Student: The nanobody covers a patch of strands and loops, plus the edge of a helix, on an N-acetyltransferase from a Flavobacteriales bacterium.

The target's sequence is: MSDLSRIPMVNDTSSRQFEMEVDGRMAKVEYELNGTKMFLTHAKVPKSLAGKGVGAEIVERVFTFIEENNLKLVPMCSFVTAHLRKHPEWKRIVEKGVEV

The starting nanobody is: EVQLVESGGGLVQTGDSLRLSCAASGSTSGISISAWFRQAPGKQRELVARVTKEGRTYYADFAKVRFTISRDTAKQTVYLQMSSLRPEDTAVYYCAVDANGDFYWGQGTQVTVSS

Computed backbone of the complex, before any changes:
Amino acid sequence: MSDLSRIPMVNDTSSRQFEMEVDGRMAKVEYELNGTKMFLTHAKVPKSLAGKGVGAEIVERVFTFIEENNLKLVPMCSFVTAHLRKHPEWKRIVEKGVEV
Amino acid sequence: EVQLVESGGGLVQTGDSLRLSCAASGSTSGISISAWFRQAPGKQRELVARVTKEGRTYYADFAKVRFTISRDTAKQTVYLQMSSLRPEDTAVYYCAVDANGDFYWGQGTQVTVSS
């Protein structure tokens, strides 16, 4: 419930998406990876999970993954862009020349 | 739902130019980002260029000088103007958009550049 930190995120590289299963429902962040650049194309959070912080949690985990793997973020969806604007400290992982 | 249809691909020679078109239909008012990707045989799909609804562009390094992305909002069409084409530009070129939080891909158009 309030302890989303204990729920694992899976990187399904064959489907090119990060997944978190919360209360039997799947939140996802889809991507394309090319070289060191990770293009986050779609963030999908089931409506039944709305208001529980799942969207922010999976995006934070994906950003952490990007940083820990020495990748650079290219946001391709408005959900990710909105998160970057709320948490501008994460702009440190954004690819040089990409305006958010 | 948004549907994307690419056109303008074909077989050309080194040094030629091509203009790819991507016509969007359906619920297009929510499009916030439009992009072109490409995929050569045996390689990963890679971004060529993207443009926001505000007109802000980003280009891959290989595309910065030779390619231009643009939008015609009235026609709901995104273009990729490619010049000085090289054999390494041979790929399937895909149009893609973010619309209201959903991401849509076109079917792709083949570009083949012969030496």

How do they meet?

Tutor: The structures and every effect on binding come from computer predictions, not measurements. Numbering runs sequentially along each chain, without an antibody scheme. The binder's Ile33, Phe37, Leu47, Arg50 and Phe103 surround the target's Met76, and binder Arg45 forms a salt bridge with target Glu32.

Student: The first trial is Asp102→Asn/Phe103→His in CDR3. Binder Asp102 hydrogen-bonds to target His42, and Phe103 packs against Thr41, His42 and Met76. What happens?

Tutor: It scores below the start, and the model cannot place the binder reliably. Losing a charge or making the ring more polar could each be responsible.

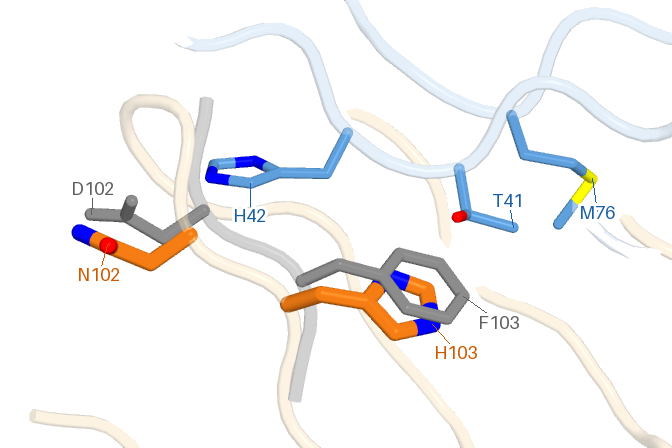
Asp102→Asn/Phe103→His beside Thr41, His42 and Met76, with old side chains gray, new ones orange and target residues blue. The close-ups each come from a single predicted structure, whose polar contacts are dashed; the description keeps to bonds found in a majority of the models.

Student: What about Ile33→Ser in CDR1, where the isoleucine rests against the target's Met76?

Tutor: Computed binding goes down, with no dependable pose. Small, polar serine probably cannot replace that hydrophobic contact.

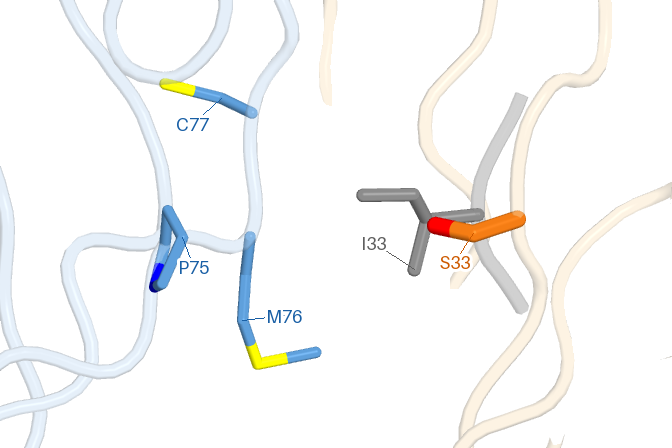
Ile33→Ser near the target's Pro75, Met76 and Cys77.

Student: And Asn100→Gly/Gly101→Ala in CDR3? Asn100 has no steady partner, while Gly101 makes a backbone hydrogen bond to target His42.

Tutor: This ranks higher and becomes the best design so far. Gly100 only grazes the target's Ser78 and Ala101 its His42, while binder Arg45 loses a backbone hydrogen bond to Asn34. The contacts don't explain the gain, and neither mutation can be credited alone.

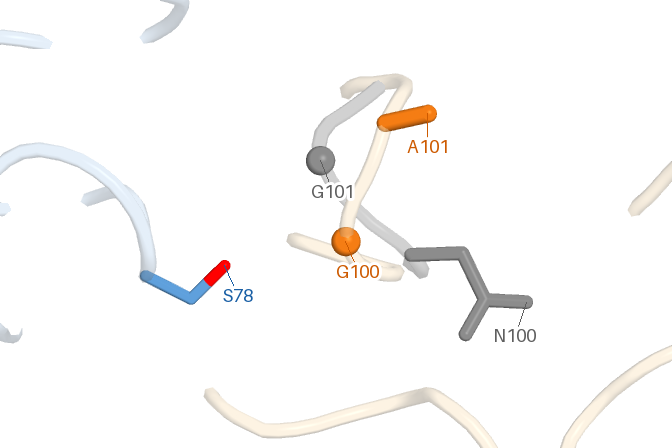
Asn100→Gly/Gly101→Ala near the target's Ser78.

Student: How does Phe103→Met fare, replacing the ring that lies against the target's Thr41, His42 and Met76?

Tutor: It is far less likely to bind, by the model, and no convincing complex emerges. Methionine is hydrophobic too, so the site seems to want phenylalanine's broad, nonpolar ring in particular.

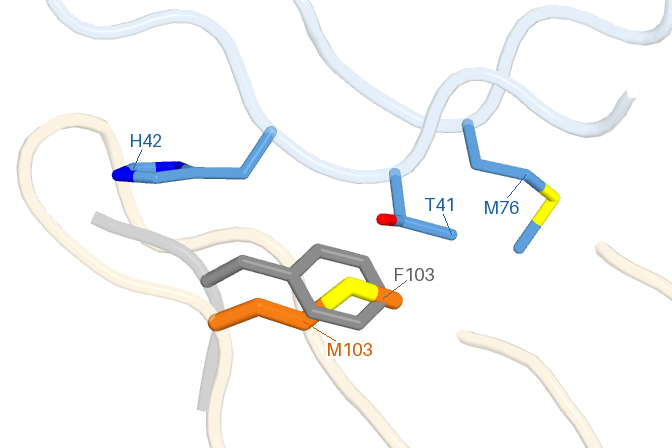
Phe103→Met with the target's Thr41, His42 and Met76.

Student: Take Arg56→Asn in CDR2. The arginine forms a salt bridge with target Glu99 and sits close to target Arg85.

Tutor: It scores far above the best design so far and takes its place. Asn56 hydrogen-bonds to Glu99 and packs against it. Binder Arg45 and Leu47 gain backbone hydrogen bonds to Asn34, and Tyr58 gains a hydrogen bond to Glu95. Relieving repulsion from Arg85 plausibly outweighs the lost salt bridge.

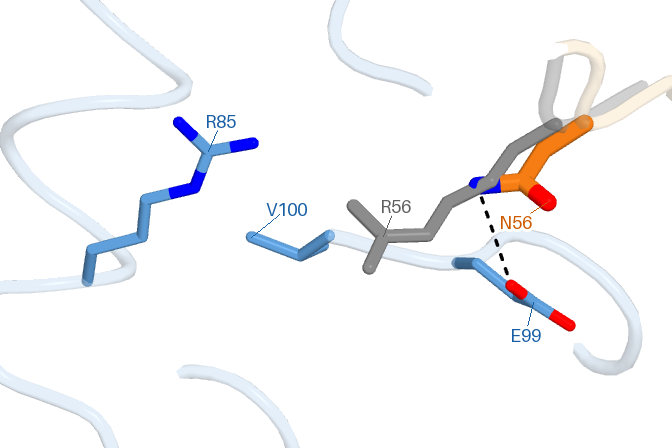
Arg56→Asn with the target's Arg85, Glu99 and Val100.

Student: What does Ala101→Glu do, where the alanine just brushes target His42?

Tutor: Computed binding is essentially unchanged, so Ala101 stays. Glutamate makes the same faint contact, suggesting that this side chain has little to do with the target.

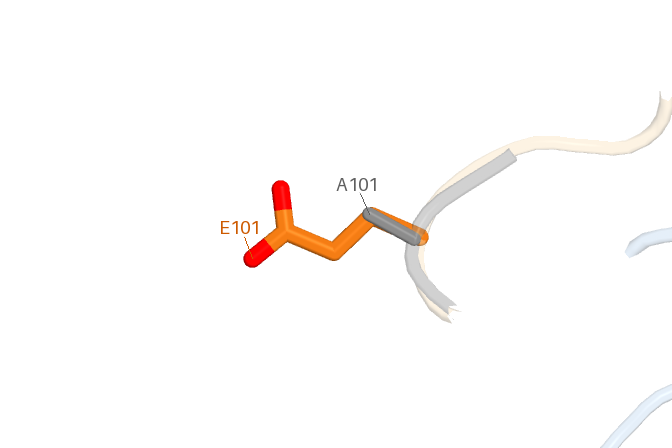
Ala101→Glu, with no target residue near enough to be drawn.

Student: And Ala35→Tyr in CDR1? The alanine lightly touches target Met76.

Tutor: The calculation strongly disfavors it and finds no reliable pose. A large ring probably has no room among the side chains already surrounding Met76.

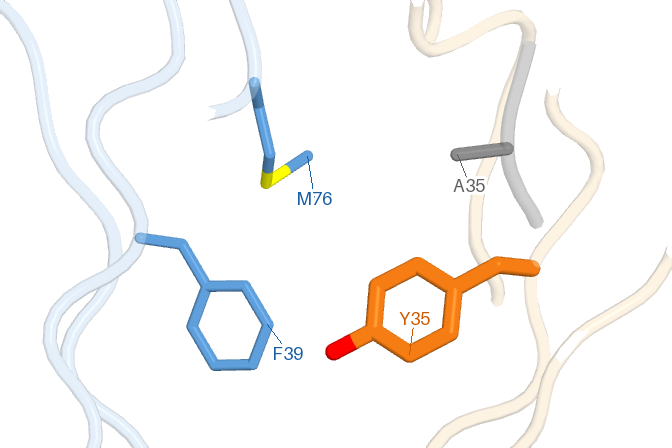
Ala35→Tyr beside the target's Phe39 and Met76.

Student: Next comes Ser32→Leu/Tyr58→Phe. In CDR1, Ser32 grazes target Ser78. In CDR2, Tyr58 hydrogen-bonds to Lys37 and Glu95 and packs against Phe39, Glu95 and Val98.

Tutor: The pair ranks far lower, and the binder's placement becomes uncertain. Phenylalanine lacks the hydroxyl for those hydrogen bonds, and leucine may crowd the target's Ser78. Either could account for the drop.

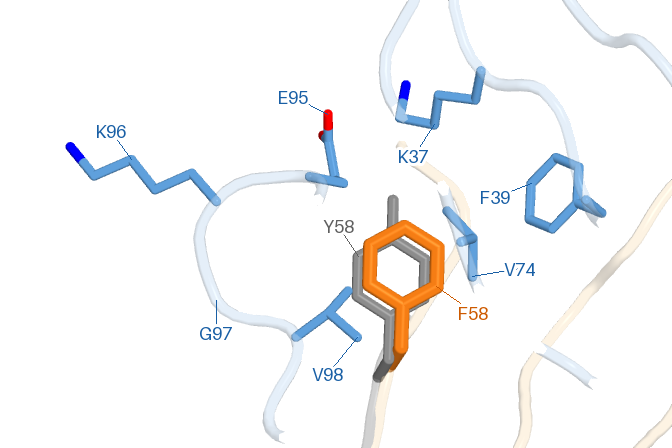
Tyr58→Phe among the target's Lys37, Phe39, Glu95 and Val98.

Student: What about Arg50→Asn in CDR2? The arginine now hydrogen-bonds to the backbone of target Pro75, as well as packing against Met76.

Tutor: Computed binding goes down sharply. Asn50 still touches Met76 and hydrogen-bonds to its backbone, but the binder shifts, losing the bonds from its Asn56 to Glu99 and its Tyr58 to Glu95. Arginine's long reach and hydrogen-bonding tip may hold the two proteins in register.

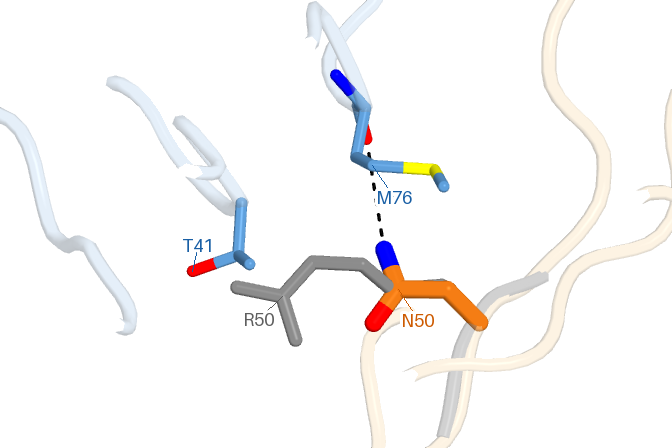
Arg50→Asn near the target's Thr41 and Met76, with the old binder laid onto the new pose.

Student: How about Gly100→Leu/Asp102→His? At this stage they only skim the target's Ser78 and His42, respectively.

Tutor: The design ranks about level with the best design so far and isn't carried forward. Both contacts stay faint, though binder Ala101 gains a backbone hydrogen bond to Ser78. This stretch of CDR3 appears tolerant, unless the two effects cancel.

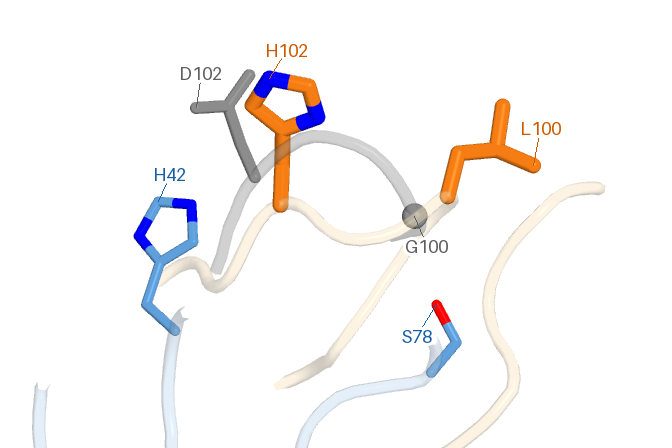
Gly100→Leu/Asp102→His with the target's His42 and Ser78.

Student: And Asn56→Asp, where the asparagine hydrogen-bonds to target Glu99 and packs against it?

Tutor: That one is less likely to bind, by the model. Asp56 keeps the packing but loses the hydrogen bond, and its negative charge probably repels Glu99. With both Glu99 and Arg85 nearby on the target, a neutral side chain seems to suit best.

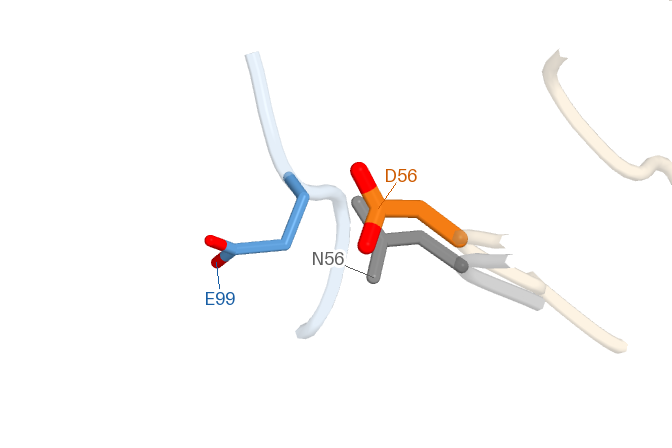
Asn56→Asp beside the target's Glu99.

Student: What happens with Ser32→Gly, given the serine's marginal contact with target Ser78?

Tutor: The calculation favors it, making it the new best design so far. Gly32 has no steady partner, and binder Asn56 loses its hydrogen bond to Glu99, so the contacts offer no explanation. Glycine may let CDR1 settle more comfortably.

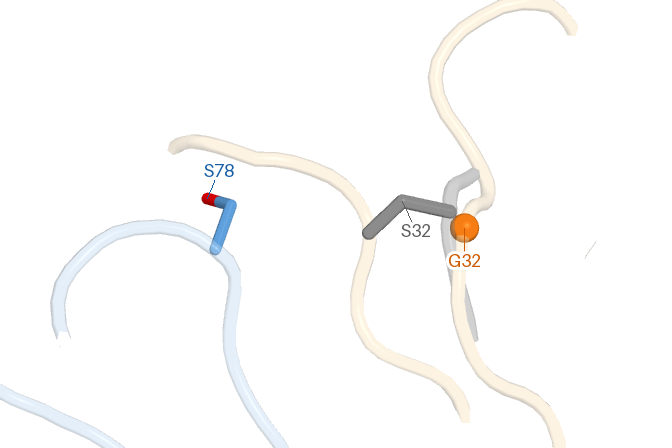
Ser32→Gly near the target's Ser78.

Student: Consider Tyr58→Ser. The tyrosine still bonds to the target's Lys37 and Glu95, with its ring against Phe39 and Val98.

Tutor: It scores far below the best design so far, without a trustworthy pose. Serine keeps a hydroxyl, but presumably cannot reach those partners or fill the ring's space.

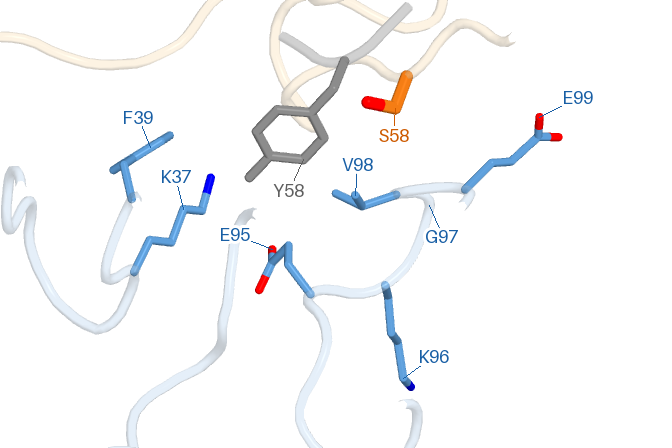
Tyr58→Ser among the target's Lys37, Phe39, Glu95 and Val98.

Student: What of Arg50→Lys/Asp98→Ser? Arg50 holds the target's Pro75 backbone and touches Met76. Asp98, in CDR3, packs against Cys77 and hydrogen-bonds to the Ser78 backbone.

Tutor: Computed binding falls steeply, and the model settles on no clear arrangement. Lysine keeps the charge but lacks arginine's flat, multi-donor tip, while serine is shorter than aspartate and uncharged. Either backbone bond could suffer, and this trial cannot separate them.

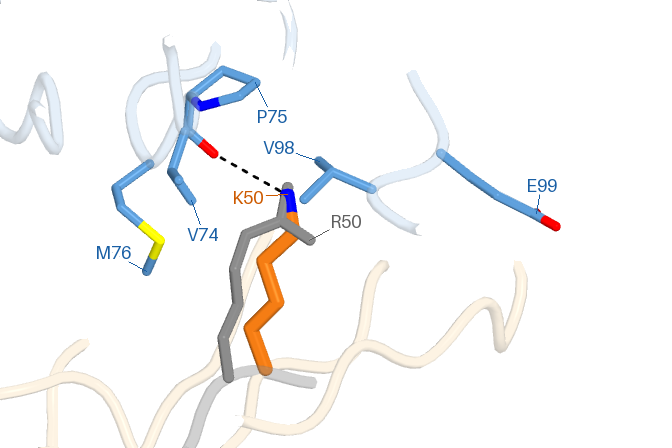
Arg50→Lys near the target's Val74, Pro75 and Met76.

Student: And Ile33→Leu, at the position that leans on target Met76?

Tutor: It ranks far lower. Leu33 still packs against Met76, so the contacts alone don't say why. Since serine also loses here, isoleucine's particular shape, hydrophobic and branched next to the backbone, may be what counts.

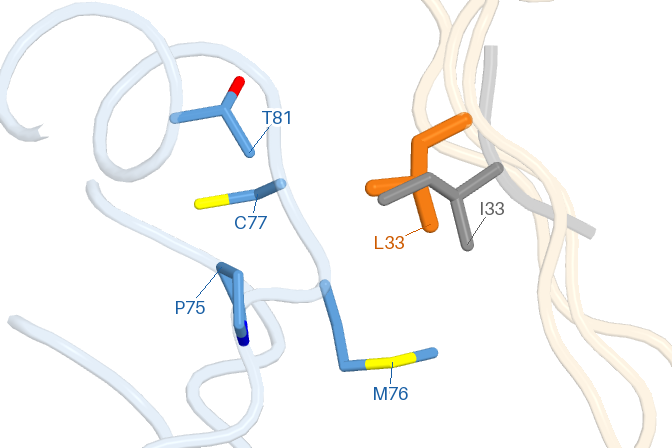
Ile33→Leu with the target's Pro75, Met76, Cys77 and Thr81.

Student: How does Arg50→Tyr/Tyr58→Phe do? Arg50 contacts the target's Pro75 and Met76, and Tyr58 its Lys37, Phe39, Glu95 and Val98.

Tutor: The pair is heavily disfavored by the calculation. Tyr50 touches Met76 without the Pro75 bond, and Phe58 has no steady contact. In the framework, Phe37 and Arg45 stop packing against target Glu32, and Arg45 loses its backbone bond to Asn34. The disruption is widespread, and either mutation could be its source.

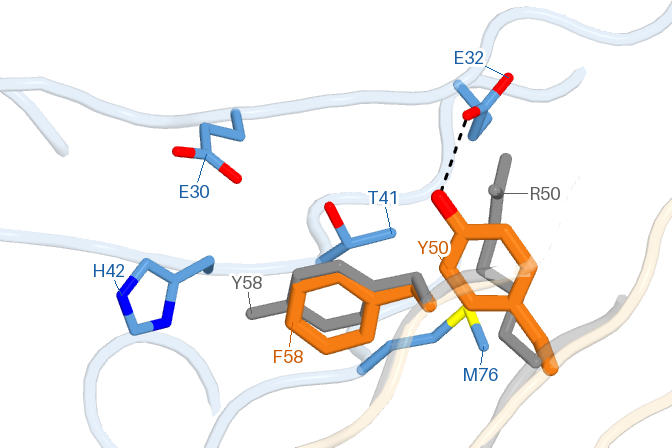
Arg50→Tyr/Tyr58→Phe with the target's Glu32, Thr41, His42 and Met76, the old binder laid onto the new pose.

Student: Which design comes out best overall?

Tutor: The one carrying Ser32→Gly/Arg56→Asn/Asn100→Gly/Gly101→Ala. It ranks far higher than the start, and its interface is predicted with confidence.

Its sequence is: EVQLVESGGGLVQTGDSLRLSCAASGSTSGIGISAWFRQAPGKQRELVARVTKEGNTYYADFAKVRFTISRDTAKQTVYLQMSSLRPEDTAVYYCAVDAGADFYWGQGTQVTVSS

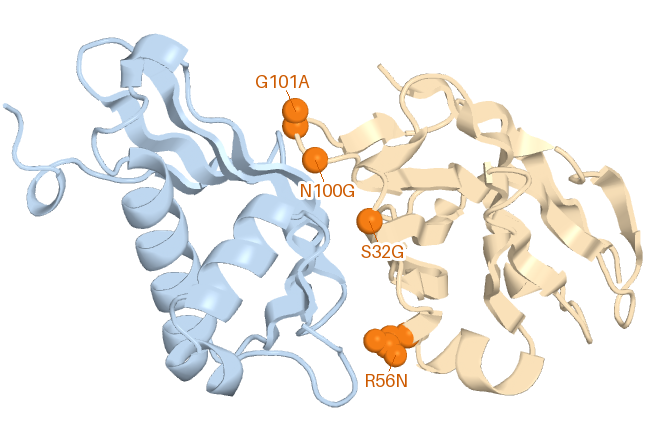
The final complex, with the target pale blue, the binder pale orange and side chains that differ from the start as orange spheres.

Student: So what does this target want from a binder?

Tutor: The predictions favor a close fit around the target's Met76, with binder Ile33, the ring of Phe103, a small residue at 35, and Arg50 reaching the Pro75 backbone. They also favor Tyr58, whose ring and hydroxyl engage the target's Lys37, Phe39, Glu95 and Val98. Framework Phe37, Arg45 and Leu47 cover the target's Glu32, Asn34 and Phe39, and Asp98 meets Cys77 and Ser78, though none of these four is varied alone.

At the edges, the calculation prefers neutral asparagine at binder position 56 and glycine at 32, while 100 to 102 appear more forgiving. It argues against charge at 56, bulk at 35, shorter side chains at 50 and 58, and even mild-looking hydrophobic swaps at 33 and 103.